The target was a DUF2284 domain-containing protein from unclassified Candidatus Bathyarchaeota.

Target sequence: MKKSEKLNMLCRLAVELGAEEAKILTTDKIIVRNWVVWKCRFGCEYYGKSLSCPPFTPTPEETRKLLREYNYALIFRVKAPREIGRITVELEREAFLQGYYSAFAFSGGRCKLCKKCNVEKGVCLKPREMRPSMESCGIDVFATAKNAGFEINVLRSADTNYYKIGLLLIE

Starting minibinder sequence: SDEFDEIADPEAAEAFRELAAAQGDPEATEALRDKFDALPKKFYRRVFDLVVNDNPNLSLEELVKLLALHKEAHEDGDHQQLPW

Folding the sequences together gives this model.
Amino acid sequence: MKKSEKLNMLCRLAVELGAEEAKILTTDKIIVRNWVVWKCRFGCEYYGKSLSCPPFTPTPEETRKLLREYNYALIFRVKAPREIGRITVELEREAFLQGYYSAFAFSGGRCKLCKKCNVEKGVCLKPREMRPSMESCGIDVFATAKNAGFEINVLRSADTNYYKIGLLLIE
Amino acid sequence: SDEFDEIADPEAAEAFRELAAAQGDPEATEALRDKFDALPKKFYRRVFDLVVNDNPNLSLEELVKLLALHKEAHEDGDHQQLPW
């Protein structure tokens, strides 16, 4: 099977799992910016309150180093924010089973797997199911989604579609 | 028993009932500013600001949708899609 066909099969699987749309993206199109985590620290009430949020997540520099190890990613868009954690973990598992042993997924938004996050003990109770969001690791979701041709919006009106973006590093 | 009964904070629930009744009347809407400024959660005040500045005559259904949208994004910690 051609490499392009294997990557496109992962995109079809993402849609099968509930994503509205999925595309392959080269990793040079994934934008990492320091200001992203500054908005977590100085604008989000969940800073320091979840193991899926800063300061417990990788820094932007750690994320940049990680991205240098990859060439291809899968990016997807969902309307159902609660679905994104399930979809991203299932995609990572399937990519691994297809031979992409370094595959690593990001979720969207903070983790809600536990009623109360075990942040005080510093040990995630569901480490196989939890993935940090792109933004919690310093990825600029707007710029990255725009590079993939996805439109996501600031929530200004009742008619605005609320999308979440997920990302799977493949190889 | 109305569209705002899900709001646990009774002051916030009443503020949104007044806001819904004020739609179509910019002066009545602006008069609610001090009440919304006193509410504890940022997304209540954000919704109020969006009504005043960007959405000046919402139907009840539209106001409920806007509130639900901002509540969900707030609970997700989504600081990139929220304006402040």

All structures and outcomes here were predicted rather than measured, so real binding may differ.

The first mutant, Gly77Tyr, left the design a weaker predicted binder than the starting sequence, which remained the reference (the best design so far). Gly77 sat in a binder loop and only grazed the target's Cys44 and Tyr46. Tyrosine lay against both and reached target Arg110, while binder His74 lost its packing with target Glu45. The added contact did not pay, perhaps because this loop needed glycine's small size or backbone freedom.

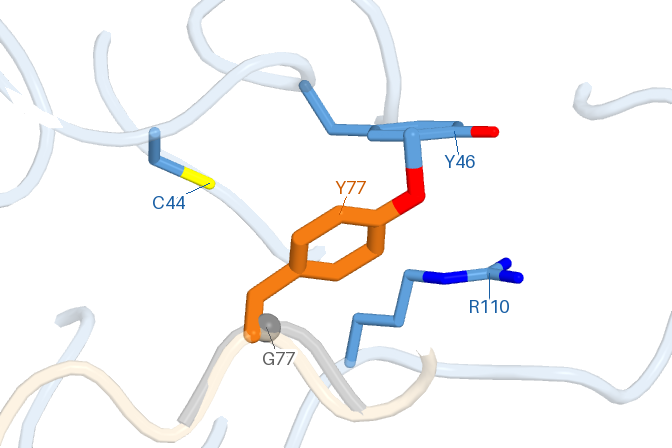
Gly77Tyr, with the old residue in gray, the new side chain in orange and the target's Cys44, Tyr46 and Arg110 in blue. Dashes in these pictures mark polar contacts in a single prediction; only those that persist from model to model count as bonds in the text.

From what the model said, His74Arg likely had no effect on binding, and it was not kept. In the binder's fourth helix, histidine had hydrogen-bonded to target Glu45 and rested against it. Arginine made a salt bridge to the same residue, apparently an even trade of one polar interaction for another.

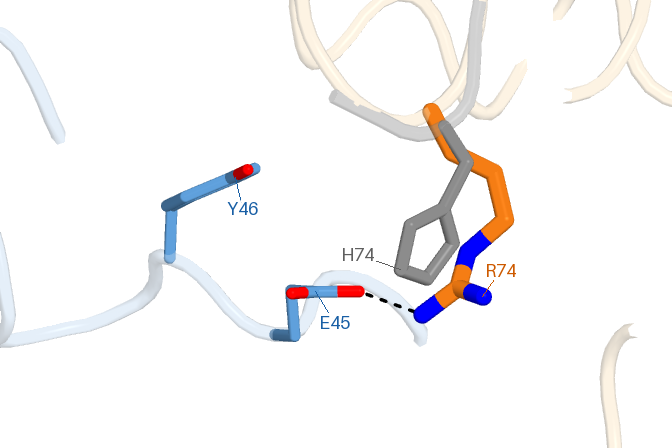
His74Arg beside the target's Glu45 and Tyr46.

As far as predicted binding went, Ala73Val was detrimental, so alanine stayed. Both side chains, on the fourth helix, lay against target Tyr162, and valine found no new partner. Its branched side chain suits a helix less well than alanine's, which may have mattered, but the contacts alone did not explain the loss.

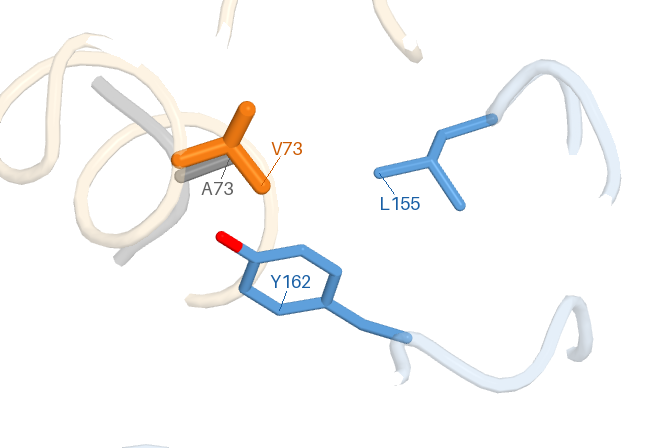
Ala73Val with the target's Leu155 and Tyr162.

The Gln81Glu mutant was classified as affinity-reducing in the prediction and was dropped. This binder loop glutamine had nestled against the target's Phe142 and Tyr162, paired backbone to backbone with Leu155, and hydrogen-bonded to the backbone of Tyr163. Glutamate kept only a glancing contact with Leu155. Although similar in shape, its charged side chain cannot donate a hydrogen bond and is costly to shield from water, which probably made it a poor match for this aromatic patch.

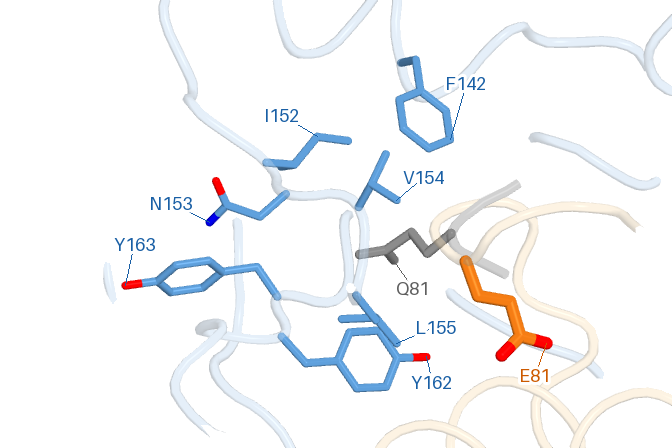
Gln81Glu among target residues including Phe142, Leu155, Tyr162 and Tyr163.

The way I read the prediction, Asp54Gln was a loss for binding, and the reference stood. Asp54, on the binder's third helix, had formed a salt bridge with target Arg156, whereas neutral glutamine hardly met that arginine. No other contact changed, so the missing charge pair was the likely cause.

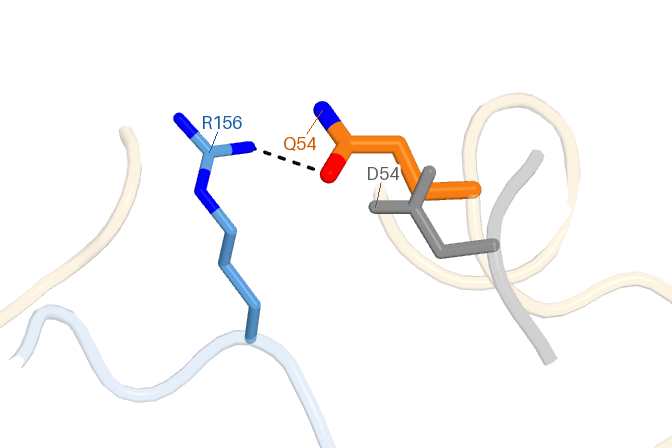
Asp54Gln opposite the target's Arg156.

His79Phe left the design about as good a binder in the model and was not adopted. The binder loop histidine had leaned on the target's Val36, Lys39 and Cys40. Phenylalanine kept Lys39 and Cys40 and exchanged Val36 for target Glu135, suggesting that histidine's ring nitrogens were not essential here.

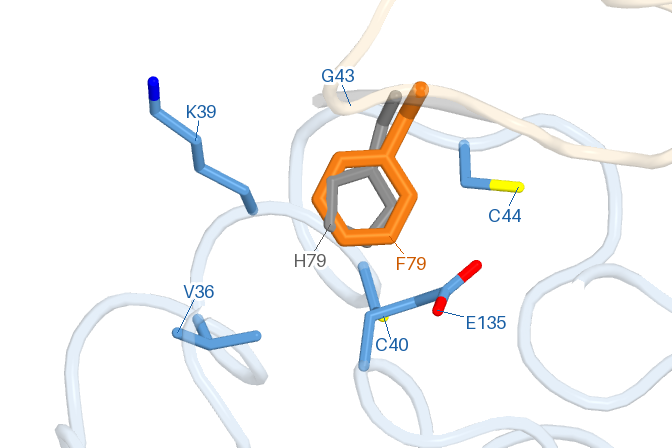
His79Phe near target residues including Val36, Lys39, Cys40 and Glu135.

According to the model, Leu69Met likely enhanced binding, and this mutant became the reference. On the fourth helix, leucine had contacted the target's Leu155 and Tyr162, while methionine contacted Leu155 and Ala158. Elsewhere, binder Asn55 gained a hydrogen bond to the Ala158 backbone, and the salt bridge to target Lys164 passed from binder Asp78 to binder Glu72. Methionine is hydrophobic like leucine but longer and more flexible, which may have let the helix settle better against this stretch of the target.

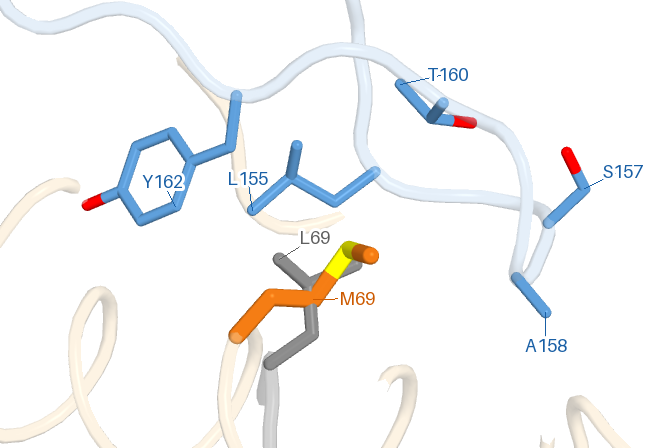
Leu69Met with the target's Leu155, Ser157, Ala158, Thr160 and Tyr162.

For binding to the target, Glu62Ile was predicted to be detrimental, and it was discarded. Either residue on the fourth helix touched target Ala158. With isoleucine, however, binder Met69 lost its contact with Ala158, and binder Glu72 switched from target Lys164 to Arg82, leaving Lys164 to binder Asp78 again. Glu62 had been near the like-charged target Asp159 in the starting design, but any relief from removing that charge seems to have been outweighed, possibly by these shifts.

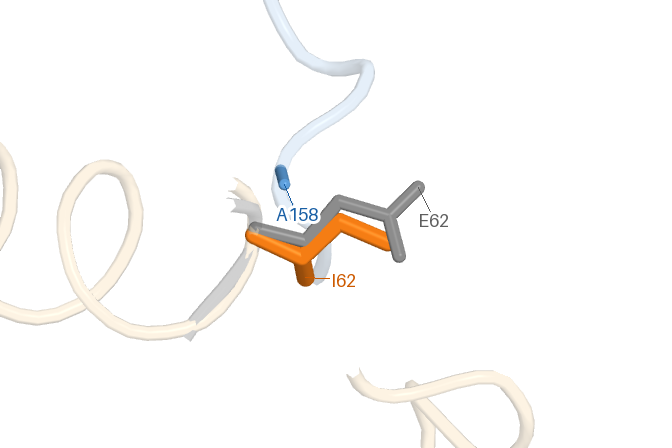
Glu62Ile next to the target's Ala158.

The Asp54Glu mutant fell in the predicted affinity-enhancing class and joined Met69 in the reference. The salt bridge from the third helix to target Arg156 survived. The backbone of binder His74 gained a hydrogen bond to target Tyr46, while binder Gln80 lost its hydrogen bonds to the target's Asp140 and Val141. Since glutamine had fared worse at about the same length, I infer that the charge mattered most, and that glutamate's extra methylene presented it more comfortably.

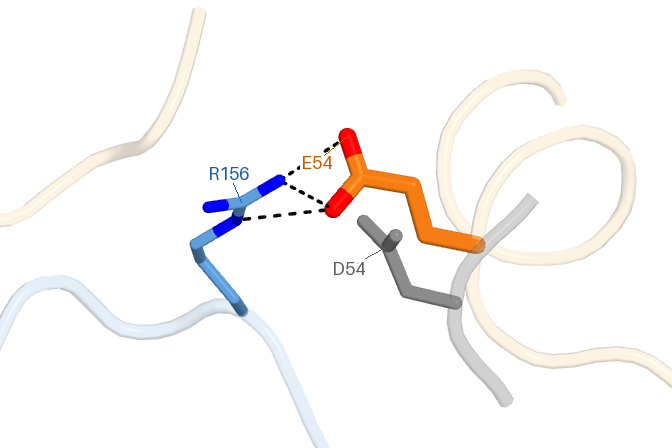
Asp54Glu facing the target's Arg156.

As I saw it, Lys42Pro was a non-event for modelled binding, and it was not carried forward. Neither residue at this third-helix position held a lasting contact with the target. Proline often disrupts helices, but here the scattered contact changes elsewhere brought no clear penalty.

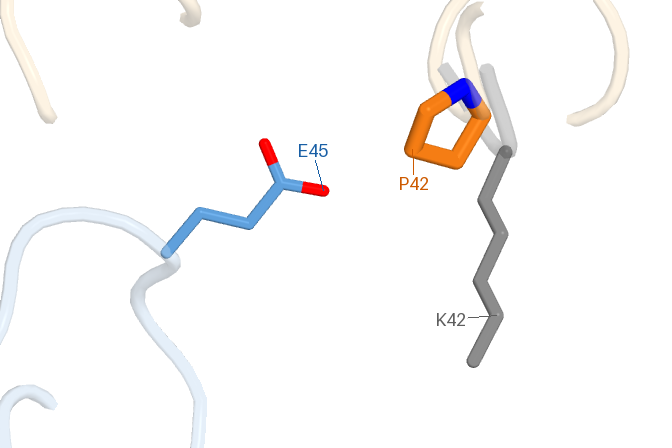
Lys42Pro with the target's Glu45 in view.

His70Val made the design a stronger predicted binder and was added to the reference. Histidine, on the fourth helix, had lain against target Leu155 and hydrogen-bonded to its backbone, whereas valine only brushed it. Binder Met69 gained contact with target Thr160, and the bond from binder His74 to target Tyr46 disappeared. These contacts did not readily explain the gain. A smaller, nonpolar side chain may have eased crowding or avoided the cost of burying histidine.

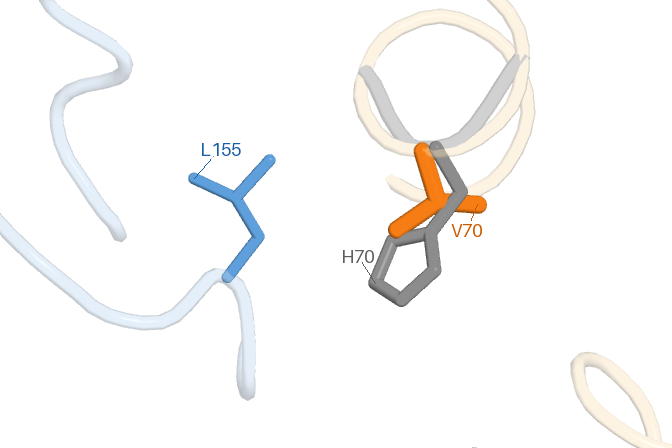
His70Val beside the target's Leu155.

Going by the model, His79Trp likely made no real difference to binding, so histidine stayed. In the current reference, that loop residue touched the target's Lys39, Cys40 and Cys44. Tryptophan kept these and extended to the target's Trp35 and Val36, but covering more of that helix brought no evident benefit.

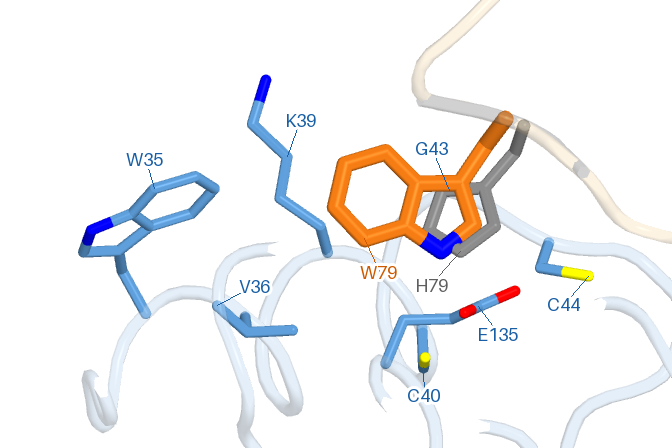
His79Trp with target residues including Trp35, Val36, Lys39, Cys40 and Cys44.

In terms of computed binding, Phe48Tyr was neutral and was left out. Neither ring on the binder's third helix engaged the target consistently, so the added hydroxyl presumably had no partner there. Binder Asn55 lost its packing against target Ser157 without apparent cost.

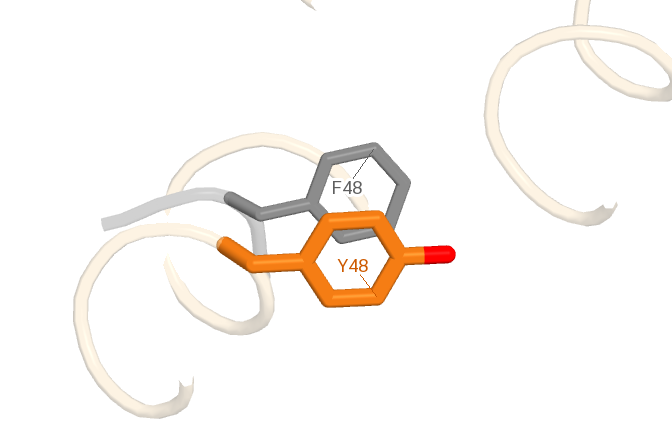
Phe48Tyr on the binder, with no target residue close enough to be drawn.

The Gly77Lys mutant was classed as strongly affinity-reducing by the model and was rejected. The loop glycine had only skimmed the target's Cys44, Tyr46, Arg110 and Glu135, whereas lysine pressed against Cys44, Tyr46 and Arg110. New hydrogen bonds elsewhere, from binder Lys65 to the backbone of target Thr160 and from binder Gln80 to target Asp140, did not compensate. As with tyrosine, bulk or lost backbone freedom was the likely problem, and a positive charge beside Arg110 may have compounded it.

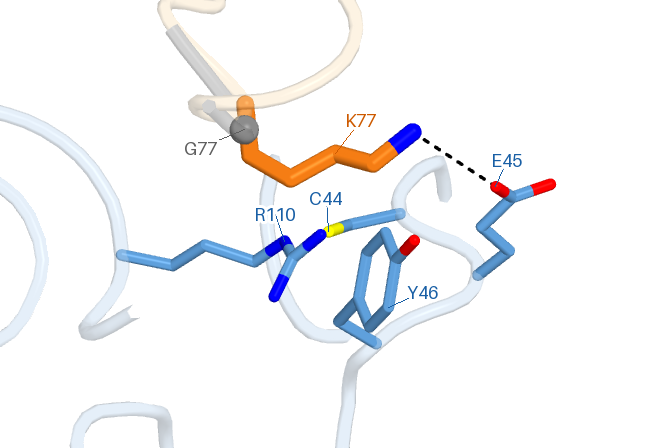
Gly77Lys with the target's Cys44, Glu45, Tyr46 and Arg110.

To my eye, His79Asn was a non-event for predicted binding, and the reference was unchanged. Asparagine kept the loop's contact with target Cys44 but gave up Lys39 and Cys40, while binder Gln80 regained its hydrogen bond to target Asp140. Together with the phenylalanine and tryptophan mutants, this suggested that the amount of surface covered here mattered little.

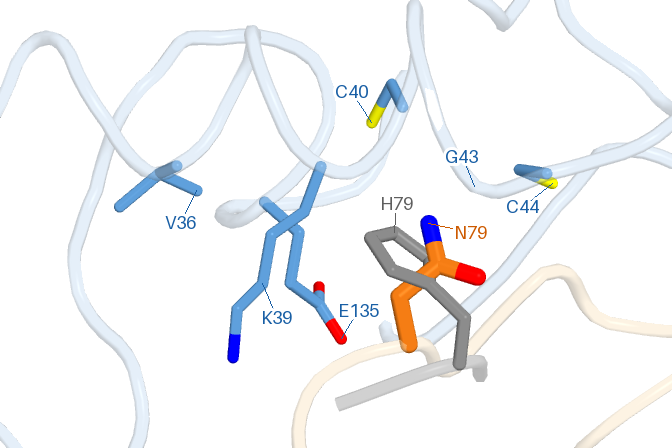
His79Asn near target residues including Lys39, Cys40 and Cys44.

The best design overall carried Asp54Glu, Leu69Met and His70Val. It was predicted to bind far better than the starting design, with a confidently modelled interface.

Final sequence: SDEFDEIADPEAAEAFRELAAAQGDPEATEALRDKFDALPKKFYRRVFDLVVNENPNLSLEELVKLLAMVKEAHEDGDHQQLPW

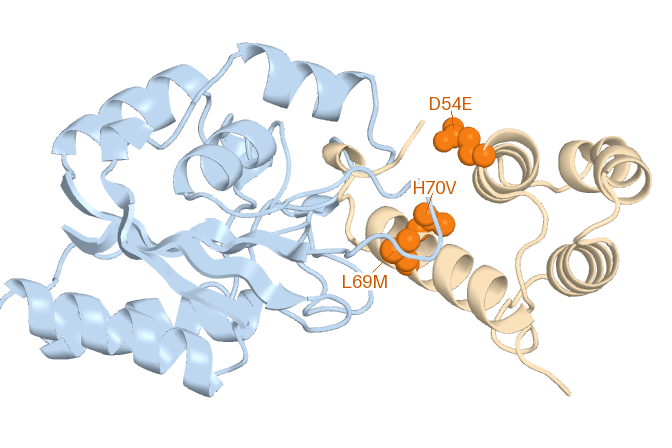
The final complex, with the target in pale blue, the binder in pale orange and the side chains changed by Asp54Glu, Leu69Met and His70Val as orange spheres.

Overall, the predictions favored a binder fitted closely to the target's Leu155 to Lys164 stretch. On the binder, that meant an acid at 54, preferably glutamate, to meet target Arg156, along with flexible, hydrophobic methionine at 69, valine over histidine at 70 and a small alanine at 73. Glutamine at 81 supplied hydrogen bonds to the target backbone and contact with its Phe142 and Tyr162. The binder's Glu72 and Asp76 also paired with target Lys164, and Asp76 with Lys112, though neither acid was tested by substitution.

Binder positions 42, 48, 74 and 79 tolerated the substitutions tried but gained nothing from them. The predictions argued against removing the charge at 54, introducing an acid at 81, or placing isoleucine at 62 or valine at 73. They also clearly favored keeping glycine at 77, where larger side chains touched more of the target yet weakened expected binding.